The target is a DUF7344 domain-containing protein from Halomicroarcula, possibly just one domain of it.

Target sequence: MAAQRSEPGPDELPERVVSDFLSADTCRVALSILDERGEPMVVEDLATAVVAARDDVAASDVTDGDRAAVCEELYDEHIPKLTATGVLSYDSMLGTVTLLRRGLVGRGRA

Starting antibody Fv, numbered sequentially along each chain: VH: QVQLQQPGAELVRPGASVKLSCKASGYTLTIRFINWFKQRPDQGLEWIGRIYIEYGSIHYNQKFKDKAILTVDRSSSTAYMQLSSLTSEDSAVYYCTRVDLSEEDYEIRDYWGQGTSVTVSS VL: DVVMTQTPLSLPVSLGDQASISCRSSQTLLDLLGNVDFHWYLQKPGQSPKLLIYKTSNRYSGVPDRFSGSGSGTDFTLKISRVEAEDLGVYFCSQAVLFKYTFGGGTKLEIK

A model of the two together, with the target as the first chain:
Amino acid sequence: MAAQRSEPGPDELPERVVSDFLSADTCRVALSILDERGEPMVVEDLATAVVAARDDVAASDVTDGDRAAVCEELYDEHIPKLTATGVLSYDSMLGTVTLLRRGLVGRGRA
Amino acid sequence: QVQLQQPGAELVRPGASVKLSCKASGYTLTIRFINWFKQRPDQGLEWIGRIYIEYGSIHYNQKFKDKAILTVDRSSSTAYMQLSSLTSEDSAVYYCTRVDLSEEDYEIRDYWGQGTSVTVSS
Amino acid sequence: DVVMTQTPLSLPVSLGDQASISCRSSQTLLDLLGNVDFHWYLQKPGQSPKLLIYKTSNRYSGVPDRFSGSGSGTDFTLKISRVEAEDLGVYFCSQAVLFKYTFGGGTKLEIK
Repeated sequence: MAAQRSEPGPDELPERVVSDFLSADTCRVALSILDERGEPMVVEDLATAVVAARDDVAASDVTDGDRAAVCEELYDEHIPKLTATGVLSYDSMLGTVTLLRRGLVGRGRA
Repeated sequence: QVQLQQPGAELVRPGASVKLSCKASGYTLTIRFINWFKQRPDQGLEWIGRIYIEYGSIHYNQKFKDKAILTVDRSSSTAYMQLSSLTSEDSAVYYCTRVDLSEEDYEIRDYWGQGTSVTVSS
Repeated sequence: DVVMTQTPLSLPVSLGDQASISCRSSQTLLDLLGNVDFHWYLQKPGQSPKLLIYKTSNRYSGVPDRFSGSGSGTDFTLKISRVEAEDLGVYFCSQAVLFKYTFGGGTKLEIK
């Protein structure tokens, strides 16, 4: 086998960068949901899941206003940084995000 | 088989508004987004925004945030784009598009309407 | 904004020729390992654009294997191994990193 890239280390990103991502509740909860689900999510569905988790309500009870606010925050503040650092990829055709680095928030979700 | 039906042309006056329609026909298991694009000669293609059909949630290109309003009527399978305060810069062909994910092979399916030619005539 | 620059603007060919179209982005796209959100479209005269290649190198359904896409970093290429009459039209590249689609200015493939 040609040289493998090898298994990624547990903390390939600088701790400062990871801490910055996790300091925003929306970003932390979003990463936790993606890590737990293990599959791509439409950003609008991720936003719904974030609101539902934060407010401890069913997804069907999430209001349009709350979903829109989280969607805007994800698009404007979090996804650009997360894609730039290789934590997520964004698929513009499907409107989905895929988690590329697992375990950033697995222990830290409290 | 999905088709997106758009009216062929609209002739409008400067300062007016126009509401463009995009009617989806055919049935798929997953209906997700309608995207809108603007095409002028020599300006190429520009993305205006998209609307997630289930919630009516919209993501706009900031350039078009004060120009375009996207809506969807799920009962008629029709998406709409209203353009306001029309100027000659708004004369273009406007496309609606849709992407589905095939359940059979997990491949994307990309559909484009035929476009509506908007002419803003002083 | 990411600027996409296509070359050439016009590519005259004879049927059966090989053709090559280049597109360069103004900055490195975020995921270069085949997950790059970079696409090619073909617009035939009087028609809407149609997806040709998605995610750099994946041929869209029904696209013949004479079309191939490649690239990495800032430089992307579409190749047509033997041009047929149905291939004539304007080719556009696009990317949508950071939620804003940007398109190249187009390359017109036309008969000499």

Every structure and effect you will hear about comes from a prediction, and no binding has been measured.

## Variant 1: heavy-chain 33 and 108

We begin with heavy-chain F33->V / I108->L, which the calculation strongly disfavors. In the starting design, F33 in CDR-H1 rests against target V42 and E44, and I108 in CDR-H3 meets target L94. Valine has less reach than phenylalanine, and leucine branches differently from isoleucine. Either could loosen the fit, but the variant has no reliable pose to inspect. The starting design remains the current lead.

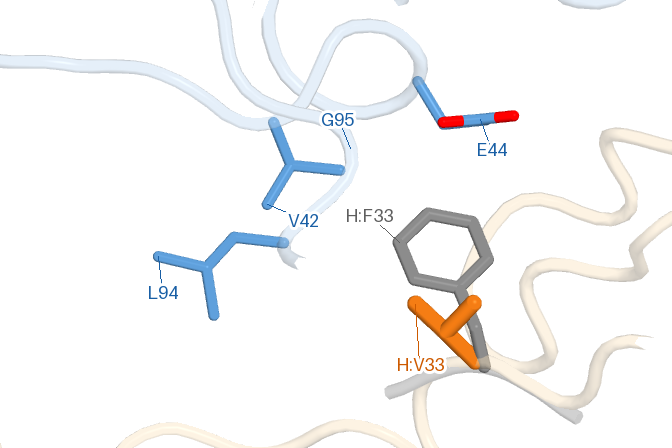
Heavy-chain F33->V laid onto the earlier pose near target V42, E44 and L94, with the old side chain gray, the new one orange and target residues blue. These views use one predicted model apiece and draw its polar contacts as dashes; the description keeps to bonds found in a majority of the models.

## Variant 2: heavy-chain 33, light-chain 99

Heavy-chain F33->L / light-chain F99->L is predicted to bind about as well as the current lead, which we keep. The pose shifts, though. Heavy-chain 33 leaves target V42 and E44 and only grazes L94, while light-chain 99, in CDR-L3, trades target Y75, I79, P80 and Y90 for G95. New contacts, including a hydrogen bond from heavy-chain H59 to target E44, may compensate.

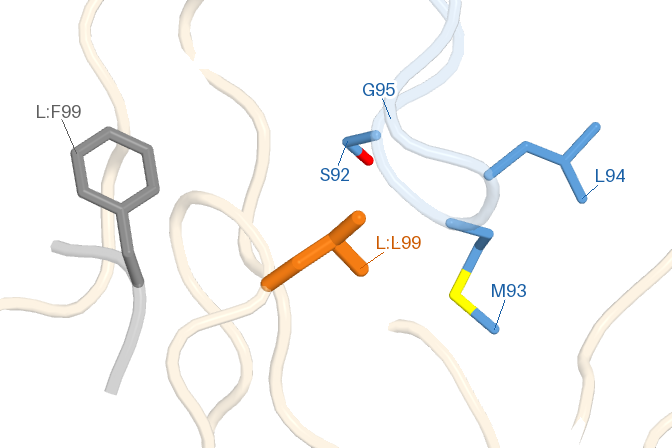
Light-chain F99->L near target S92, M93, L94 and G95, with the old binder laid onto the new pose.

## Variant 3: heavy-chain 55, 99 and 108

Heavy-chain Y55->E / V99->G / I108->L is expected to reduce affinity sharply, and we discard it. Y55, in CDR-H2, normally lies against target E44 and R67 and hydrogen-bonds to D45, while heavy-chain V99 covers target M93 and L94. With no trustworthy pose, we can only infer: glutamate may be repelled by the target's acids, and glycine offers no side chain for packing.

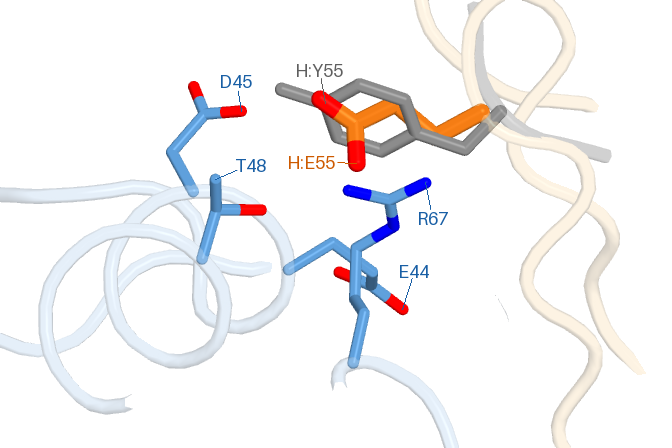
Heavy-chain Y55->E laid onto the earlier pose beside target E44, D45 and R67.

## Variant 4: heavy-chain 55, light-chain 31

With heavy-chain Y55->P / light-chain D31->Y, the antibody is predicted to bind worse, so the current lead stands. Proline keeps target R67 but gives up E44 and D45, and heavy-chain F33 loses its contacts too. The new CDR-L1 tyrosine reaches target T83, where the aspartate had no steady partner, but light-chain L30 lets go of T83. That exchange apparently cannot repay the heavy-chain losses.

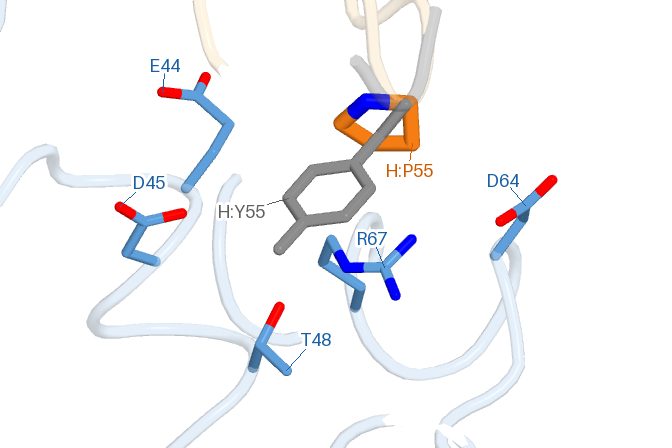
Heavy-chain Y55->P with target E44, D45, T48 and R67.

## Variant 5: heavy-chain 55, 101 and 108

The calculation heavily disfavors heavy-chain Y55->S / L101->P / I108->L, and we set it aside. No dependable pose emerges. Serine removes the ring from target E44 and R67, and proline could distort CDR-H3 where L101 meets target L94. Notice that every variant carrying I108->L so far has lost its pose. That makes the mutation suspect, although it never appears alone.

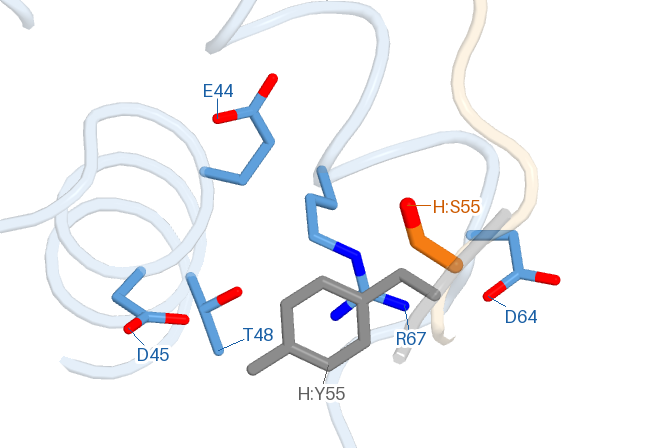
Heavy-chain Y55->S laid onto the earlier pose near target E44, D45 and R67.

## Variant 6: heavy-chain 52 and 55

Next comes heavy-chain Y52->R / Y55->G, predicted to bind much worse and not retained. Y52 had covered target V42 and E44 and, like Y55, hydrogen-bonded to D45. You might think arginine would suit those acids, yet the complex cannot be placed with confidence. Charge alone seems unable to replace both CDR-H2 rings.

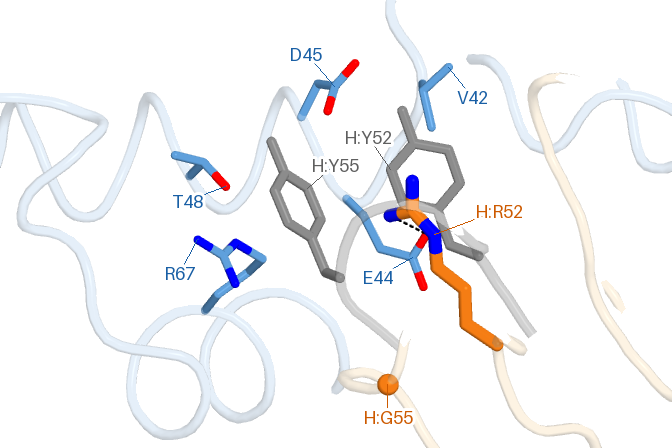
Heavy-chain Y52->R / Y55->G with target V42, E44, D45 and R67.

## Variant 7: heavy-chain 50 and 99

Heavy-chain R50->H / V99->K is expected to reduce affinity, leaving the current lead unchanged. R50, in CDR-H2, had hydrogen-bonded to target Y75 and Y90; histidine bonds to E44 instead and merely leans on Y75. The lysine keeps target M93 but loses L94, and light-chain L51 also comes off M93. A charge probably sits poorly on this hydrophobic loop.

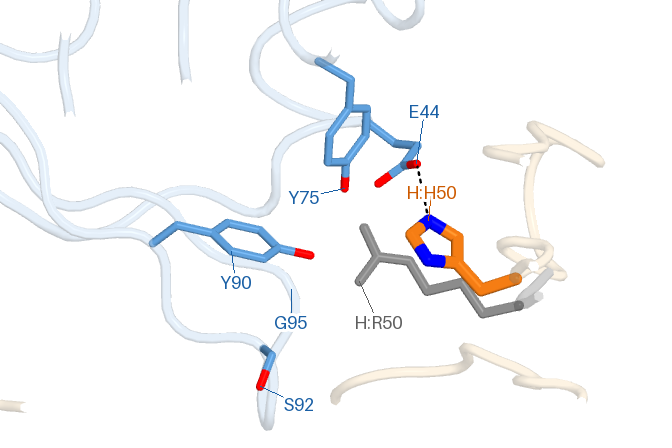
Heavy-chain R50->H among target E44, Y75 and Y90.

## Variant 8: heavy-chain 55 and 101, light-chain 37

Heavy-chain Y55->F / L101->I / light-chain D37->Y is strongly favored by the calculation and becomes the current lead, with all three mutations. Phenylalanine stays on target E44 and R67 without the hydrogen bond to D45, and isoleucine still meets L94.

In CDR-L1, the aspartate had hydrogen-bonded to target S92 but sat close to another negative charge, target D91. Tyrosine removes that pairing and bonds to the backbone of target Y90. Relief of repulsion is a plausible explanation, though this variant cannot separate the three contributions.

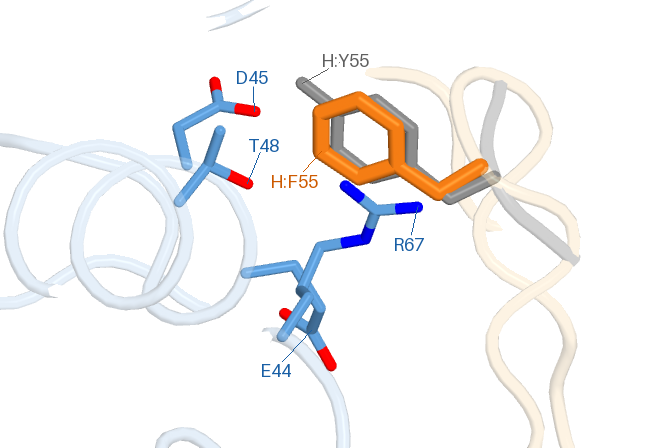
Heavy-chain Y55->F beside target E44, D45, T48 and R67.

## Variant 9: heavy-chain 33, light-chain 39 and 54

For heavy-chain F33->Y / light-chain H39->F / Y54->V, the prediction is far weaker binding, so we drop it. The new tyrosine keeps its predecessor's packing, reaches target G95 and gains a hydrogen bond to E44. Light-chain 39 still touches target M93, but the valine at framework position 54 no longer does. Uncovering the methionine may be costly, although the contacts hardly explain so large a drop.

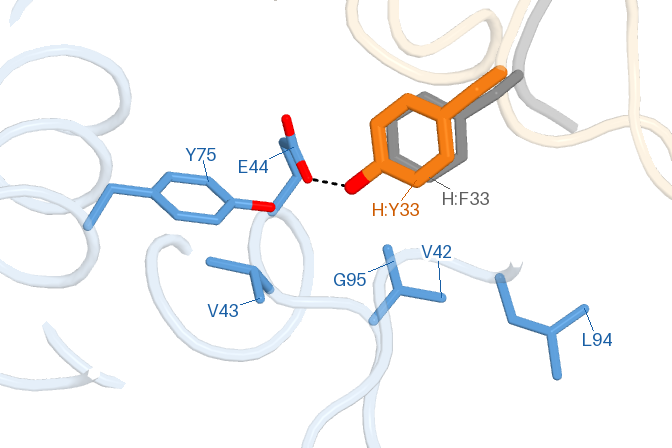
Heavy-chain F33->Y with target V42, E44, L94 and G95.

## Variant 10: heavy-chain 31 and 55

Heavy-chain I31->P / F55->K is disfavored by the calculation and goes no further. Position 31, in CDR-H1, has no steady target contact with either residue. The lysine loses the packing on target E44 and brings its positive charge close to R67. With both charges on this patch of the target, a neutral ring looks the better match.

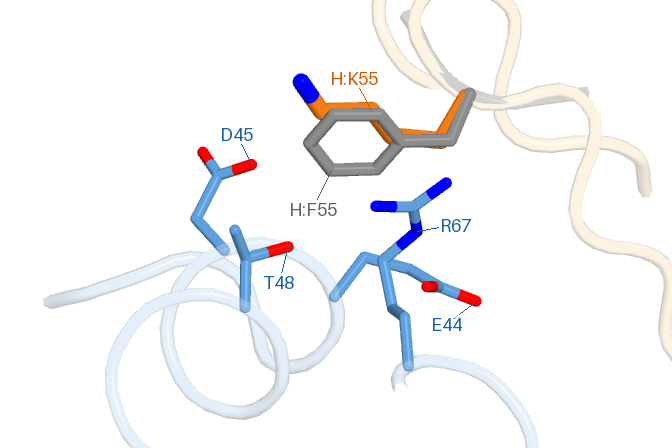
Heavy-chain F55->K near target E44, D45 and R67.

## Variant 11: heavy-chain 31 and 101

Heavy-chain I31->G / I101->L is predicted to bind better, and we carry both mutations forward in the current lead. Glycine makes no steady target contact either, and the restored leucine meets target L94 just as isoleucine did. The contacts therefore do not explain the gain. A more relaxed CDR-H1 or a better-fitting leucine might.

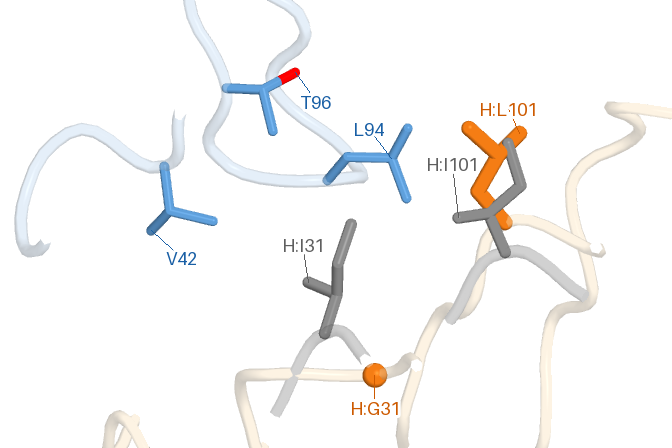
Heavy-chain I101->L / I31->G with target V42, L94 and T96.

## Variant 12: heavy-chain 55 and 109

Predicted affinity is essentially unchanged by heavy-chain F55->Y / R109->E, so we keep the current lead. Tyrosine stays on target E44 and R67 and adds hydrogen bonds to D45 and T48, while position 109 in CDR-H3 has no steady contact before or after. Unless the mutations cancel, the ring matters more than its hydroxyl. That also points toward light-chain Y37 as the main contributor in variant 8.

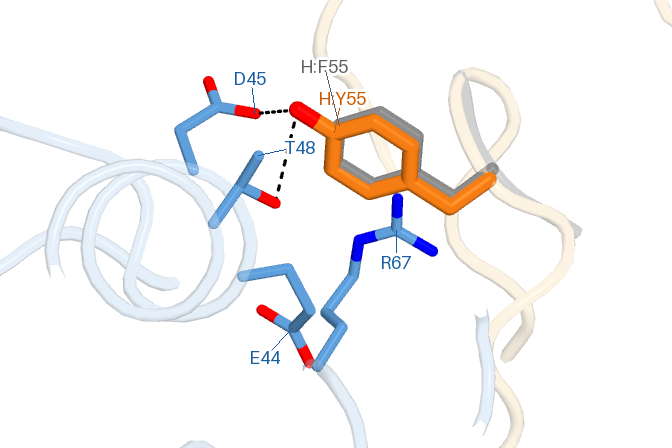
Heavy-chain F55->Y beside target E44, D45, T48 and R67.

## Variant 13: light-chain 32, 97 and 101

Light-chain L32->S / V97->S / Y101->I is expected to reduce affinity greatly and is not adopted. L32, in CDR-L1, had rested on target A84 and T85; serine only brushes L100. In CDR-L3, S97 gains a backbone hydrogen bond to target S92, and I101 presses on S92 more closely than the tyrosine did. But heavy-chain R50 loses its salt bridge to target E44 and its bond to Y75, so the new contacts seem to come at the expense of better ones.

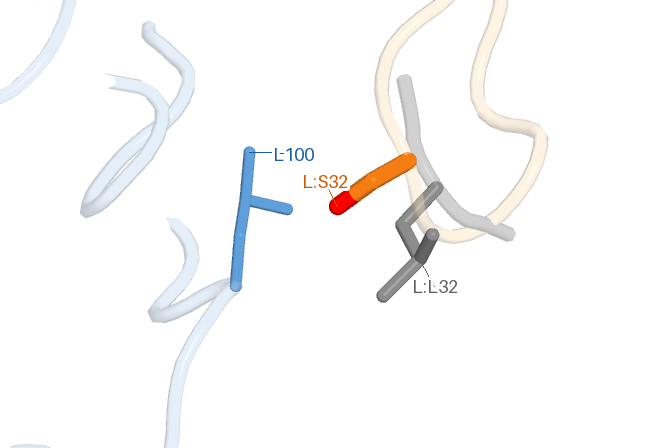
Light-chain L32->S near target L100, with the old binder laid onto the new pose.

## Variant 14: heavy-chain 52 and 100, light-chain 98

The calculation disfavors heavy-chain Y52->M / D100->T / light-chain L98->Y, and the current lead holds. Methionine retains target E44 but loses V42 and the hydrogen bond to D45. Heavy-chain 100 only skims target L94 either way. The CDR-L3 tyrosine keeps target Y90, swaps Y75 for I79 and P80, and bonds to T83, while light-chain Y37 slips off S92. Those gains apparently do not cover the losses.

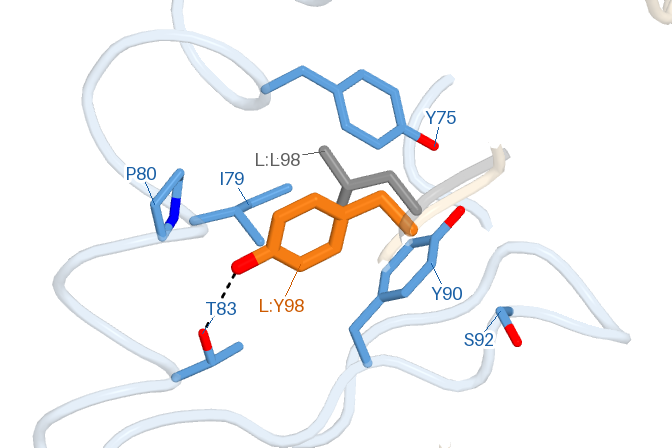
Light-chain L98->Y among target Y75, I79, P80, T83 and Y90.

## Variant 15: heavy-chain 33, light-chain 33 and 37

Heavy-chain F33->H / light-chain L33->K / Y37->D is predicted to bind worse, and we leave it behind. Histidine hydrogen-bonds to target E44 but loses V42, and the heavy-chain R50 salt bridge disappears. The lysine touches target L100 as leucine did. Aspartate regains its bonds to target S92 but gives up the packing on Y90. This fits a preference for tyrosine at light-chain 37, without isolating it.

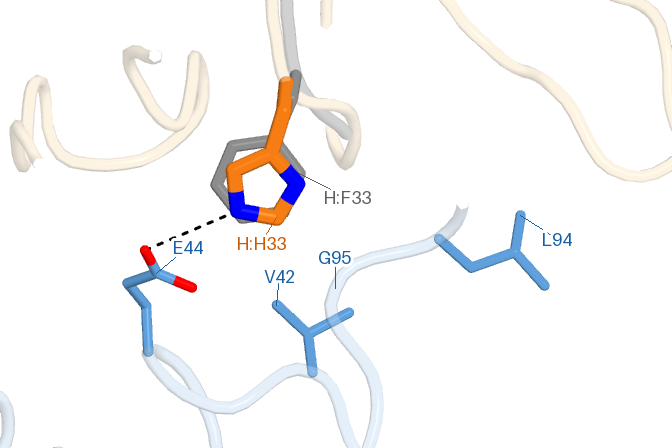
Heavy-chain F33->H with target V42, E44 and L94.

## Variant 16: heavy-chain 99, light-chain 33 and 98

Heavy-chain V99->M / light-chain L33->D / L98->Y is expected to reduce affinity substantially, so the current lead stays. Methionine, like lysine earlier, keeps target M93 but loses L94, and again light-chain L51 comes off M93. Perhaps long side chains crowd this spot. The aspartate moves from target L100 to Y90, while the tyrosine holds Y75 but loses Y90.

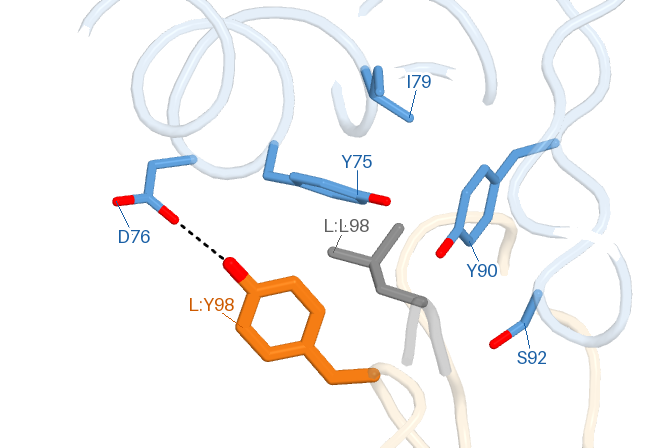
Light-chain L98->Y near target Y75, I79 and Y90.

## What the predictions favor

The best design overall is variant 11, which differs from the start by heavy-chain I31->G / Y55->F / light-chain D37->Y. It has a confidently modelled interface and is predicted to bind far better than the starting antibody.

Final sequence: VH: QVQLQQPGAELVRPGASVKLSCKASGYTLTGRFINWFKQRPDQGLEWIGRIYIEFGSIHYNQKFKDKAILTVDRSSSTAYMQLSSLTSEDSAVYYCTRVDLSEEDYEIRDYWGQGTSVTVSS VL: DVVMTQTPLSLPVSLGDQASISCRSSQTLLDLLGNVYFHWYLQKPGQSPKLLIYKTSNRYSGVPDRFSGSGSGTDFTLKISRVEAEDLGVYFCSQAVLFKYTFGGGTKLEIK

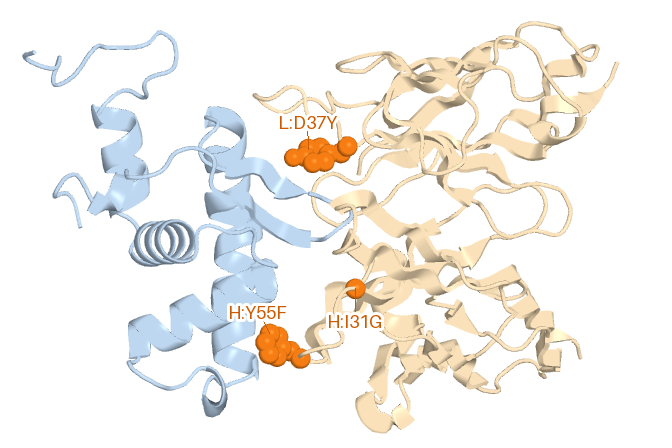
The whole final complex, with the target pale blue, the binder pale orange and the side chains that differ from the start as orange spheres.

So what does this target want? Since mutations always came in groups, these preferences are inferences. Around target V42, E44, D45 and R67, the predictions favor aromatic rings: phenylalanine at heavy-chain 33, tyrosine at 52, and either at 55. Leucine at 33 is tolerated in a shifted pose. Heavy-chain R50 completes this patch by pairing with target E44 and bonding to Y75.

On target M93 and L94, they favor hydrophobic cover from heavy-chain V99, L101 and I108, supported by light-chain H39, L51 and Y54. Along the target strand carrying Y90 and D91, they favor a neutral ring at light-chain 37, with light-chain K55 supplying the opposite charge to D91. Light-chain L98 and F99 cover target Y75, and light-chain L32 and L33 reach target A84, T85 and L100.

The predictions argue against an acid near target D91, charged or small residues at heavy-chain 55, long side chains or glycine at heavy-chain 99, and possibly leucine at heavy-chain 108. They give little reason to trade established packing for an extra hydrogen bond.